The target is a bacterial toxin 47 domain-containing protein from Gammaproteobacteria, or possibly one domain of that protein. Its binding site is a largely hydrophobic helix face, together with neighbouring strands and loops rich in aromatic residues.

Target sequence: MYLSENSNSKIDGVINETLSGKKNFTSSTTLTSDEALAAGLKFLGAGYKEIGKPGSGVYHSADGTKEFRIDSGSIGGAHAPGVPHVHFGVKNPETGKYISNNHVPYED

The binder is a nanobody (VHH) that starts as: QVQLQESGGGLVQAGGSLRLSCAASGSIFRISVTTWYRQAPGKQREWVATMLRSGATAYASSVEGRFTLSRDNAKNTVYLQMNSLKPEDTAVYYCNLLSFRGSYWGQGTQVTVSS

This is the structural model for those sequences.
Amino acid sequence: MYLSENSNSKIDGVINETLSGKKNFTSSTTLTSDEALAAGLKFLGAGYKEIGKPGSGVYHSADGTKEFRIDSGSIGGAHAPGVPHVHFGVKNPETGKYISNNHVPYED
Amino acid sequence: QVQLQESGGGLVQAGGSLRLSCAASGSIFRISVTTWYRQAPGKQREWVATMLRSGATAYASSVEGRFTLSRDNAKNTVYLQMNSLKPEDTAVYYCNLLSFRGSYWGQGTQVTVSS
Repeated sequence: MYLSENSNSKIDGVINETLSGKKNFTSSTTLTSDEALAAGLKFLGAGYKEIGKPGSGVYHSADGTKEFRIDSGSIGGAHAPGVPHVHFGVKNPETGKYISNNHVPYED
Repeated sequence: QVQLQESGGGLVQAGGSLRLSCAASGSIFRISVTTWYRQAPGKQREWVATMLRSGATAYASSVEGRFTLSRDNAKNTVYLQMNSLKPEDTAVYYCNLLSFRGSYWGQGTQVTVSS
């Protein structure tokens, strides 16, 4: 593994807290943009696909239970730029509702 | 539309080597994480190796030490050097590019390793 041990620990922590988490929370871990993409790939696994039109930014695992979503903008309301973030979700495949929806900030 | 092309597959005897290429348009290539996956007949697609935009690499344990990623930014190409090939490496190999602007897949290139 060529990622640093710190990067791997942060990525695995985000994945584990998502798998164990509650609907709608914000990670205390901030990733770099590279780490966010790496975490998305690891979380989704092989066979992931983009959902909707090309460019949607919504990706599902092969079985549809895991969602990685790239927020095209995390700019807040008027005059308050938001922190860019990605979403890691676990969904009930029968209902489409989130079991877990983790908001993970990233920076570079 | 972005076009992503894998190449370099073929038939090789066990112990041999192949180099796979994944080439794409420069505007997507430079902002993407590049990943190789493989899928053998009747099996699920599995992760092989990833190169981050920084150049950092990671490998599945089944290929570590035998496969090496490298990159040629002038040609917008990531290479997967596959050495010491085994029959269990036989699969269709797929390249994927993921960025904050989208995800793109190639059509796959067949690697067949005979005993």

All structures and binding effects described here are computational predictions, with no experimental measurements behind them. Numbering runs sequentially along each chain and follows no antibody scheme.

The starting binder meets the target helix through V33 in CDR1, L52, R53 and S54 in CDR2, and L98 and F100 in CDR3. Its N96, S103 and framework W105 gather around target loop residue Y48. Each variant is made from the current lead and compared with it, beginning with this design.

What R101->Y does, basically, is leave predicted binding about as it was. This CDR3 position only grazes target G55 with either side chain, so its chemistry probably matters little. The mutation is not kept.

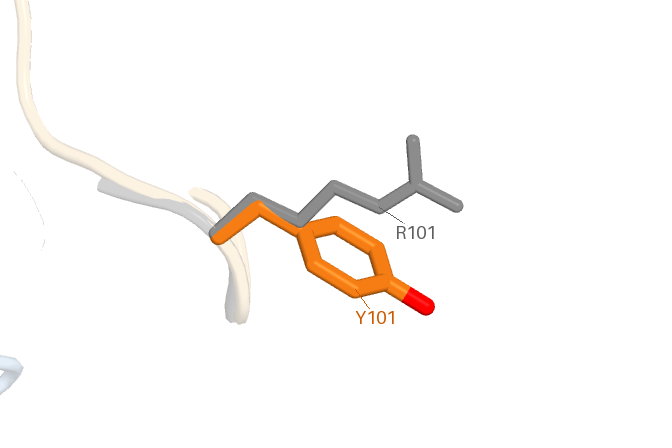
Close-up of R101->Y, with the old side chain gray and the new one orange; target residues, otherwise blue, are too distant to be drawn. The close-ups each come from a single predicted structure, whose polar contacts are dashed; the text goes by what most predictions agree on, which may be fewer bonds.

R53->K leaves the binder's predicted hold on the target tighter. In CDR2, arginine hydrogen-bonds to target S33 and forms a salt bridge with D34. Lysine keeps the S33 bond, packs against both residues and has a backbone hydrogen bond to D34 in place of the salt bridge. A closer fit may outweigh the lost charge pair. This variant becomes the current lead.

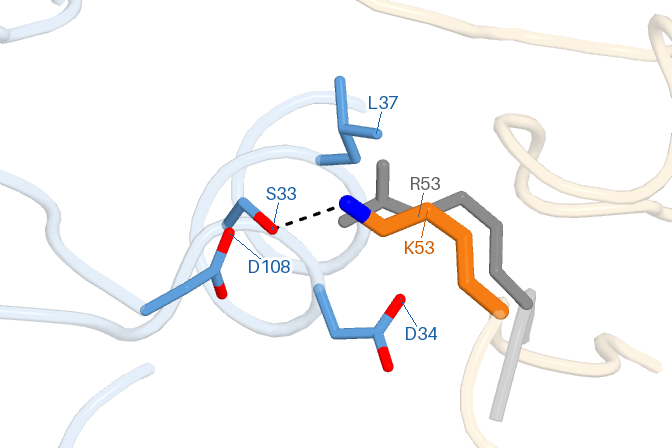
R53->K beside target S33, D34, L37 and D108.

Owing to S103->P, the modelled complex weakens sharply. The CDR3 serine hydrogen-bonds to target Y48 and meets target Y59 through packing and a backbone hydrogen bond. The proline variant cannot be placed reliably. Proline lacks both the hydroxyl and the backbone NH, and its ring may also distort the loop.

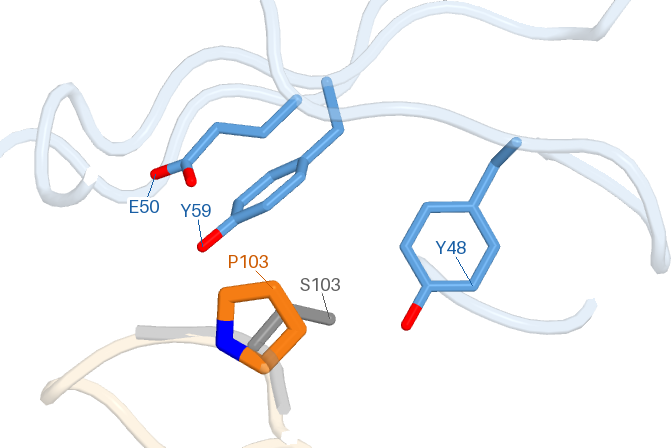
S103->P with target Y48, E50 and Y59.

What S54->Y does is greatly reduce predicted binding. This CDR2 serine holds target D34 with both backbone and side-chain hydrogen bonds, whereas tyrosine yields no dependable binding geometry. A bulky ring probably cannot fit where a small hydroxyl sits close to the carboxylate.

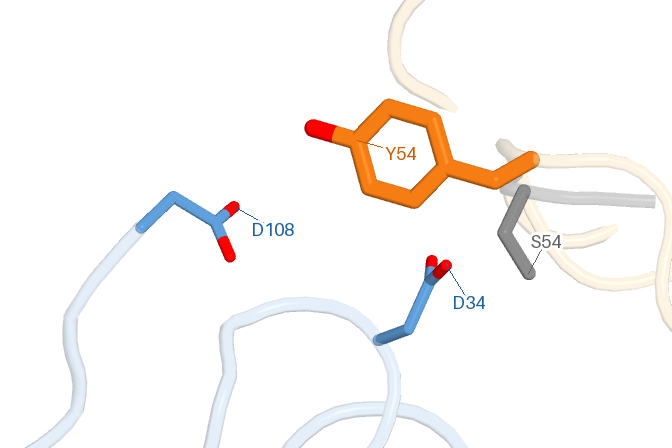
S54->Y near target D34 and D108.

L98->F makes the computed grip tighter than the current lead's. Leucine in CDR3 rests against target L37, L41 and Y59. Phenylalanine retains these and reaches target Y48 and F68, suggesting that a larger, flat side chain better fills this aromatic-lined pocket. Although binder K53 loses its packing against target S33, the mutation is carried forward alongside R53->K.

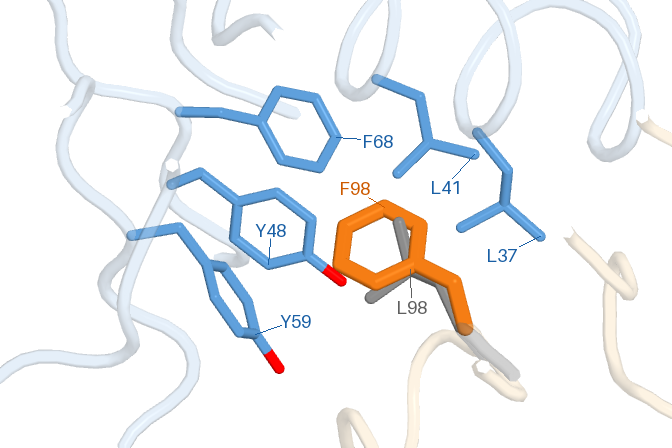
L98->F among target L37, L41, Y48, Y59 and F68.

With F98->Y, the complex is predicted to weaken. The binder adopts a different pose: residue 98 leaves its pocket, lies against target L19, F43 and K66, and hydrogen-bonds to the backbone of K42 and F43. The original pocket may have no room or polar partner for the added hydroxyl.

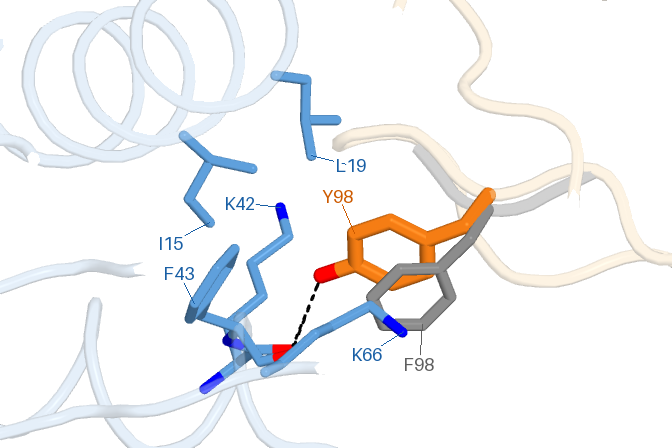
F98->Y with target I15, L19, K42, F43 and K66.

In essence, F100->K cuts predicted binding sharply. The CDR3 phenylalanine nestles among target S33, L37, I70, V86 and Y106, while lysine retains only I70 and Y106. A thin, charged chain is probably a poor substitute for a ring in this mostly nonpolar patch.

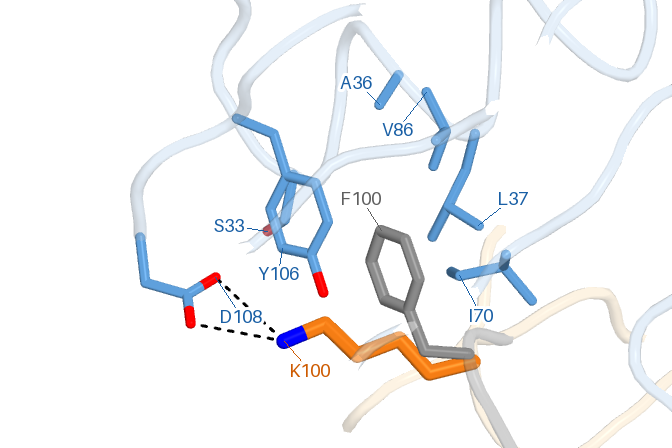
F100->K with target residues including S33, L37, I70, V86 and Y106.

N96->V leaves the modelled hold looser. The CDR3 asparagine hydrogen-bonds to target Y48, which valine only brushes. Elsewhere, binder Y37 gains packing with target Y48, binder R45 bonds to the backbone of target A46, and binder Y59 replaces binder A58 against target Y2. These gains apparently do not make up for the missing polar contact.

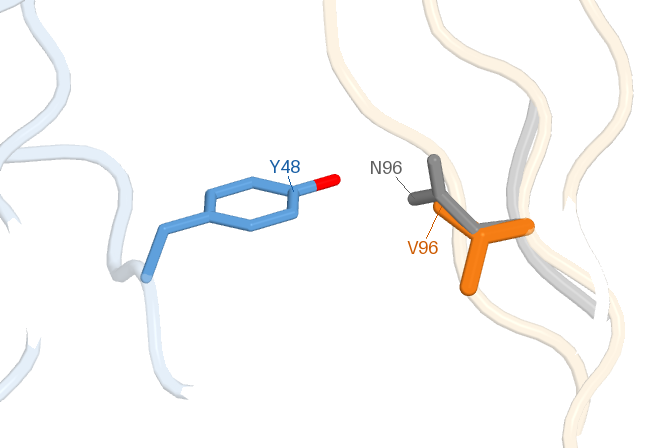
N96->V next to target Y48.

Owing to N96->F, the predicted complex weakens greatly. The ring packs against target Y48 but cannot replace the asparagine's hydrogen bond, and Y48 also loses its packing with binder F98 and its bond to binder S103. Binder T57 gains backbone bonds with target M1 and L3, while binder A58 leaves target Y2. The added bulk seems to disturb the whole arrangement around Y48.

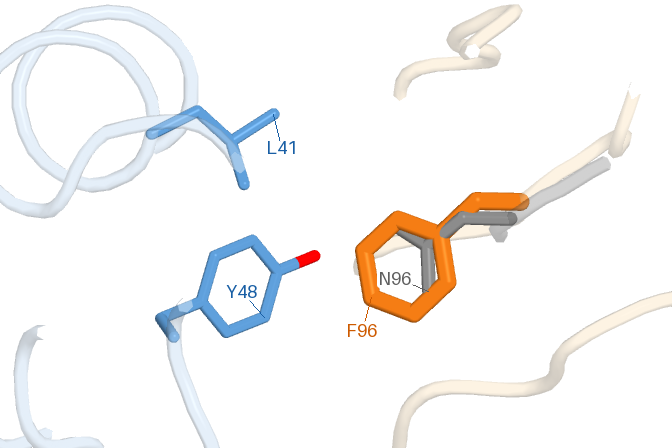
N96->F beside target L41 and Y48.

The effect of G102->R is a large drop in predicted binding. Glycine in CDR3 makes only glancing contact with target Y59, and the arginine variant has no trustworthy placement. So light a contact does not explain the loss, though the loop may need glycine's small size or backbone freedom.

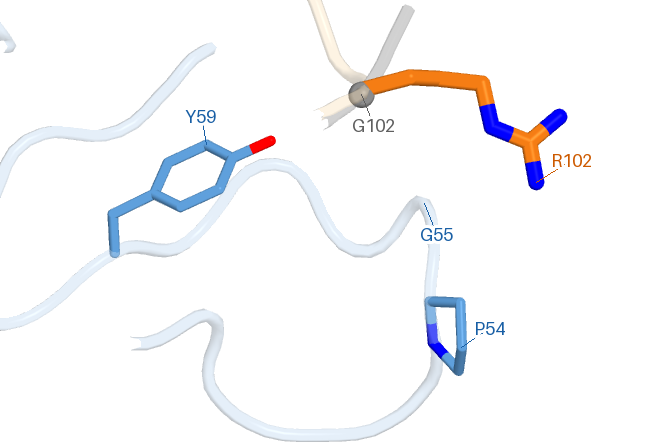
G102->R near target P54, G55 and Y59.

F100->P leaves the expected hold far looser than the current lead's. Phenylalanine spans from the target helix to I70, V86 and Y106, but with proline no convincing complex emerges. Proline probably falls short of that patch while also constraining the CDR3 backbone.

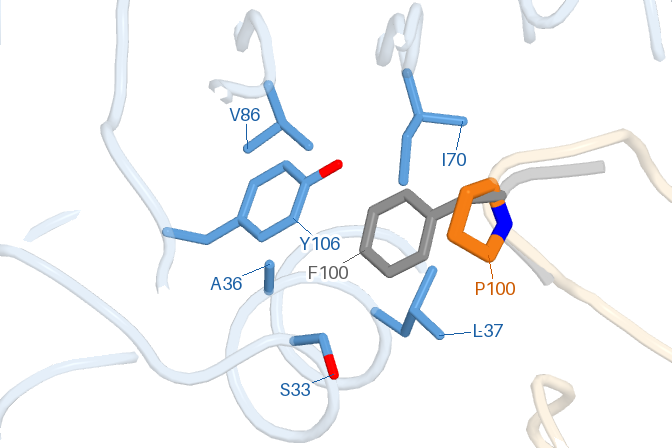
F100->P with target S33, A36, L37, I70, V86 and Y106.

As a result of F100->W, the modelled complex becomes much weaker. Tryptophan is aromatic too, yet the model finds no reliable pose to replace phenylalanine's fit around target L37, I70 and V86. This suggests that the patch selects for size and shape as well as hydrophobicity.

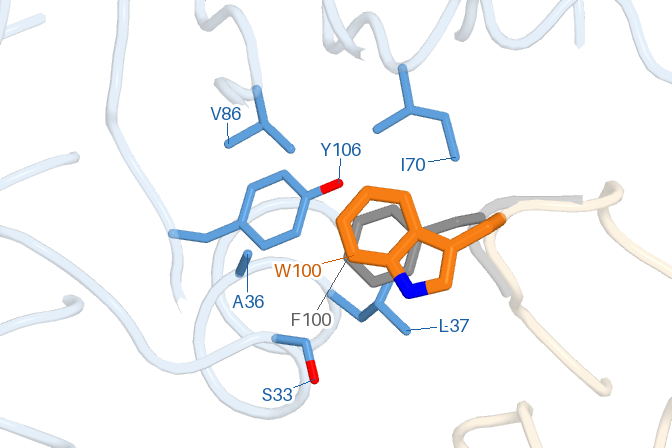
F100->W with target S33, A36, L37, I70, V86 and Y106.

What L52->V does is reduce predicted binding. Both side chains at this CDR2 position touch target L3 and D34. The variant even adds a salt bridge from binder K53 to target D34 and packing from binder A56 to target L3. The contacts do not account for the decline, although the shorter, beta-branched valine may fit less snugly.

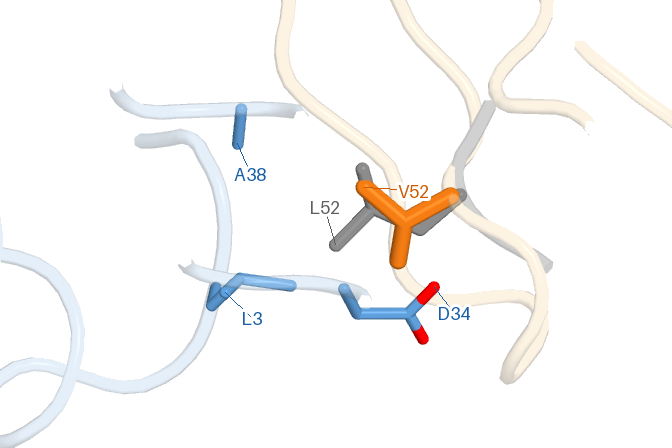
L52->V beside target L3, D34 and A38.

F98->S loosens the computed hold drastically. The ring's packing against target L37, L41, Y48, Y59 and F68 gives way to a binder with no settled position. A small, polar serine would probably leave this hydrophobic pocket mostly empty.

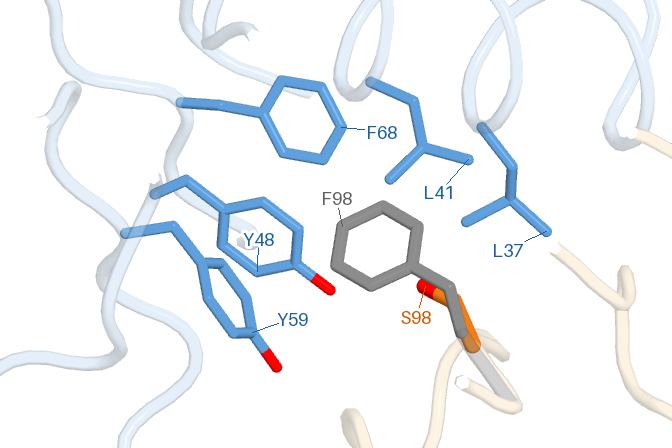
F98->S with target L37, L41, Y48, Y59 and F68.

Owing to F98->P, the complex is expected to weaken severely. No credible pose remains once the ring between the target helix and its aromatic neighbours is gone. Proline has little reach into the pocket and may also bend the start of CDR3 out of shape.

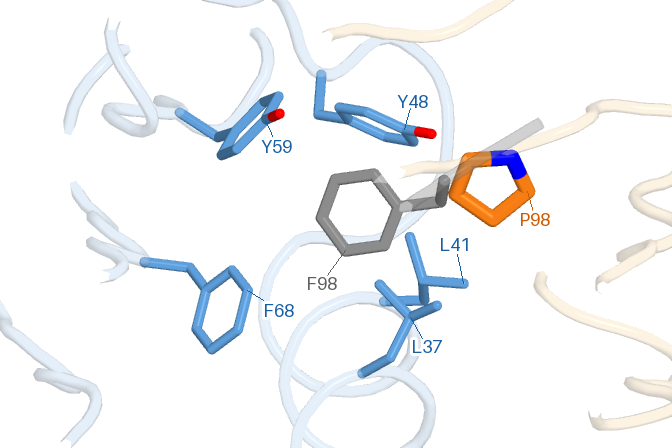
F98->P with target L37, L41, Y48, Y59 and F68.

Put simply, F100->G lowers predicted binding by a wide margin. Glycine removes the entire side chain that meets target S33, L37, I70, V86 and Y106, and the binder's placement becomes uncertain. Lost packing is the likely cause, perhaps compounded by a floppier loop.

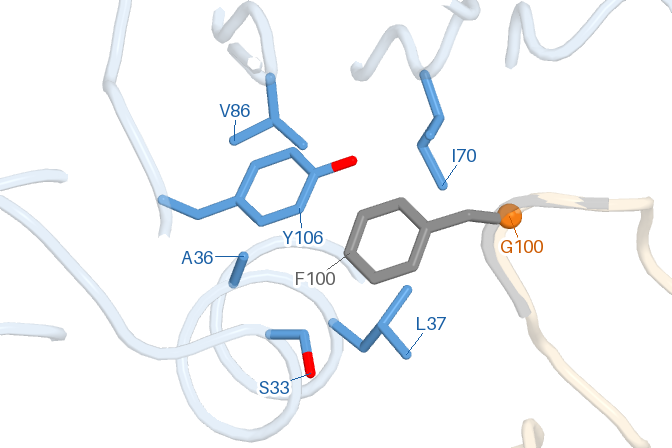
F100->G with target S33, A36, L37, I70, V86 and Y106.

F98->M leaves the binder's predicted grip much looser. Methionine is nonpolar and might seem suited to target L37, L41 and the nearby aromatics that phenylalanine touches, but it gives no well-defined complex. Since leucine does occupy this pocket, the difficulty may lie in methionine's slender, flexible shape more than in the absence of a ring.

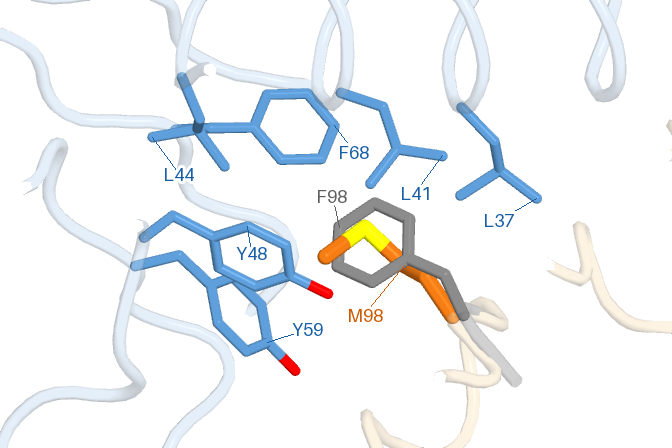
F98->M with target L37, L41, L44, Y48, Y59 and F68.

With F98->D, the computed complex weakens greatly. The binder shifts to another pose, where aspartate forms a salt bridge with target K66 and makes none of phenylalanine's pocket contacts. Burying a carboxylate among nonpolar side chains is costly, which plausibly drives the move.

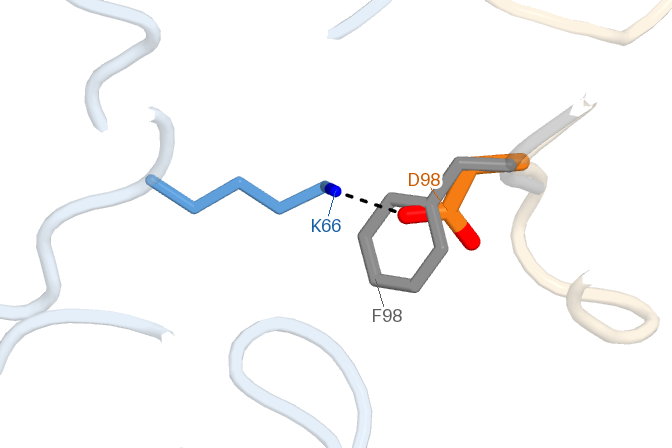
F98->D with target K66.

What V33->A does, basically, is give predicted binding a large boost. In CDR1, valine touches target L37 and L41, while alanine touches only L37. Its neighbours gain, however: binder L52 reaches target A38, and binder K53 packs against target S33 and L37. The smaller side chain may let CDR2 settle closer to the helix. This variant becomes the current lead.

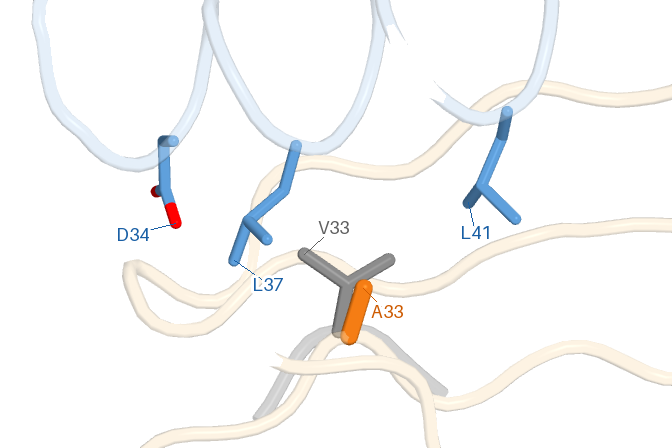
V33->A near target D34, L37 and L41.

The best design overall combines V33->A, R53->K and L98->F. It is predicted to bind far better than the starting nanobody, and its interface is modelled with confidence.

Final sequence: QVQLQESGGGLVQAGGSLRLSCAASGSIFRISATTWYRQAPGKQREWVATMLKSGATAYASSVEGRFTLSRDNAKNTVYLQMNSLKPEDTAVYYCNLFSFRGSYWGQGTQVTVSS

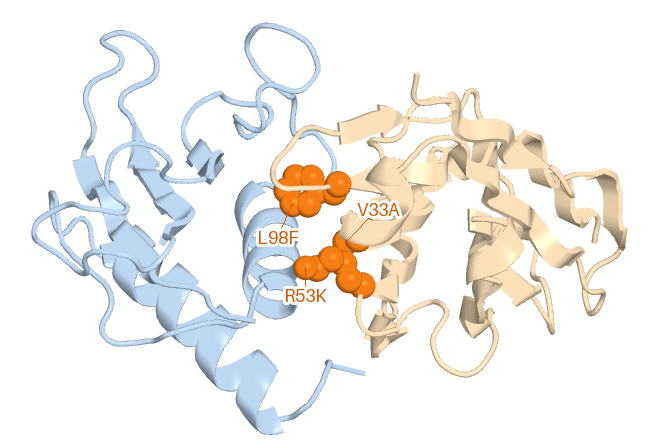
The whole final complex, with the target pale blue, the binder pale orange and the side chains from V33->A, R53->K and L98->F as orange spheres.

Against this target, the predictions favor phenylalanine anchors at binder positions 98 and 100. In the final design, F98 fills the pocket formed by target L37, G40, L41, L44, Y48, Y59 and F68, and F100 covers target S33, A36, L37, F68, I70, V86 and Y106. Leucine is a workable but poorer fit at 98, where tyrosine, methionine, serine, proline and aspartate all displace the binder or leave its pose uncertain. At 100, lysine, proline, glycine and even tryptophan are strongly disfavored.

Around these anchors, the predictions favor compact hydrogen-bonding residues: binder S54 for target D34, and binder N96 and S103 for target Y48. Along the target helix, they prefer a small alanine at binder position 33, leucine over valine at 52, and lysine over arginine at 53. Glycine is preferred to arginine at binder position 102, where its backbone bonds to target Y59 in the final design, while 101 accepts arginine or tyrosine. The changes to avoid are proline at the CDR3 contact positions, bulky or nonpolar replacements for the small hydrogen-bonding residues, and charge in either hydrophobic pocket.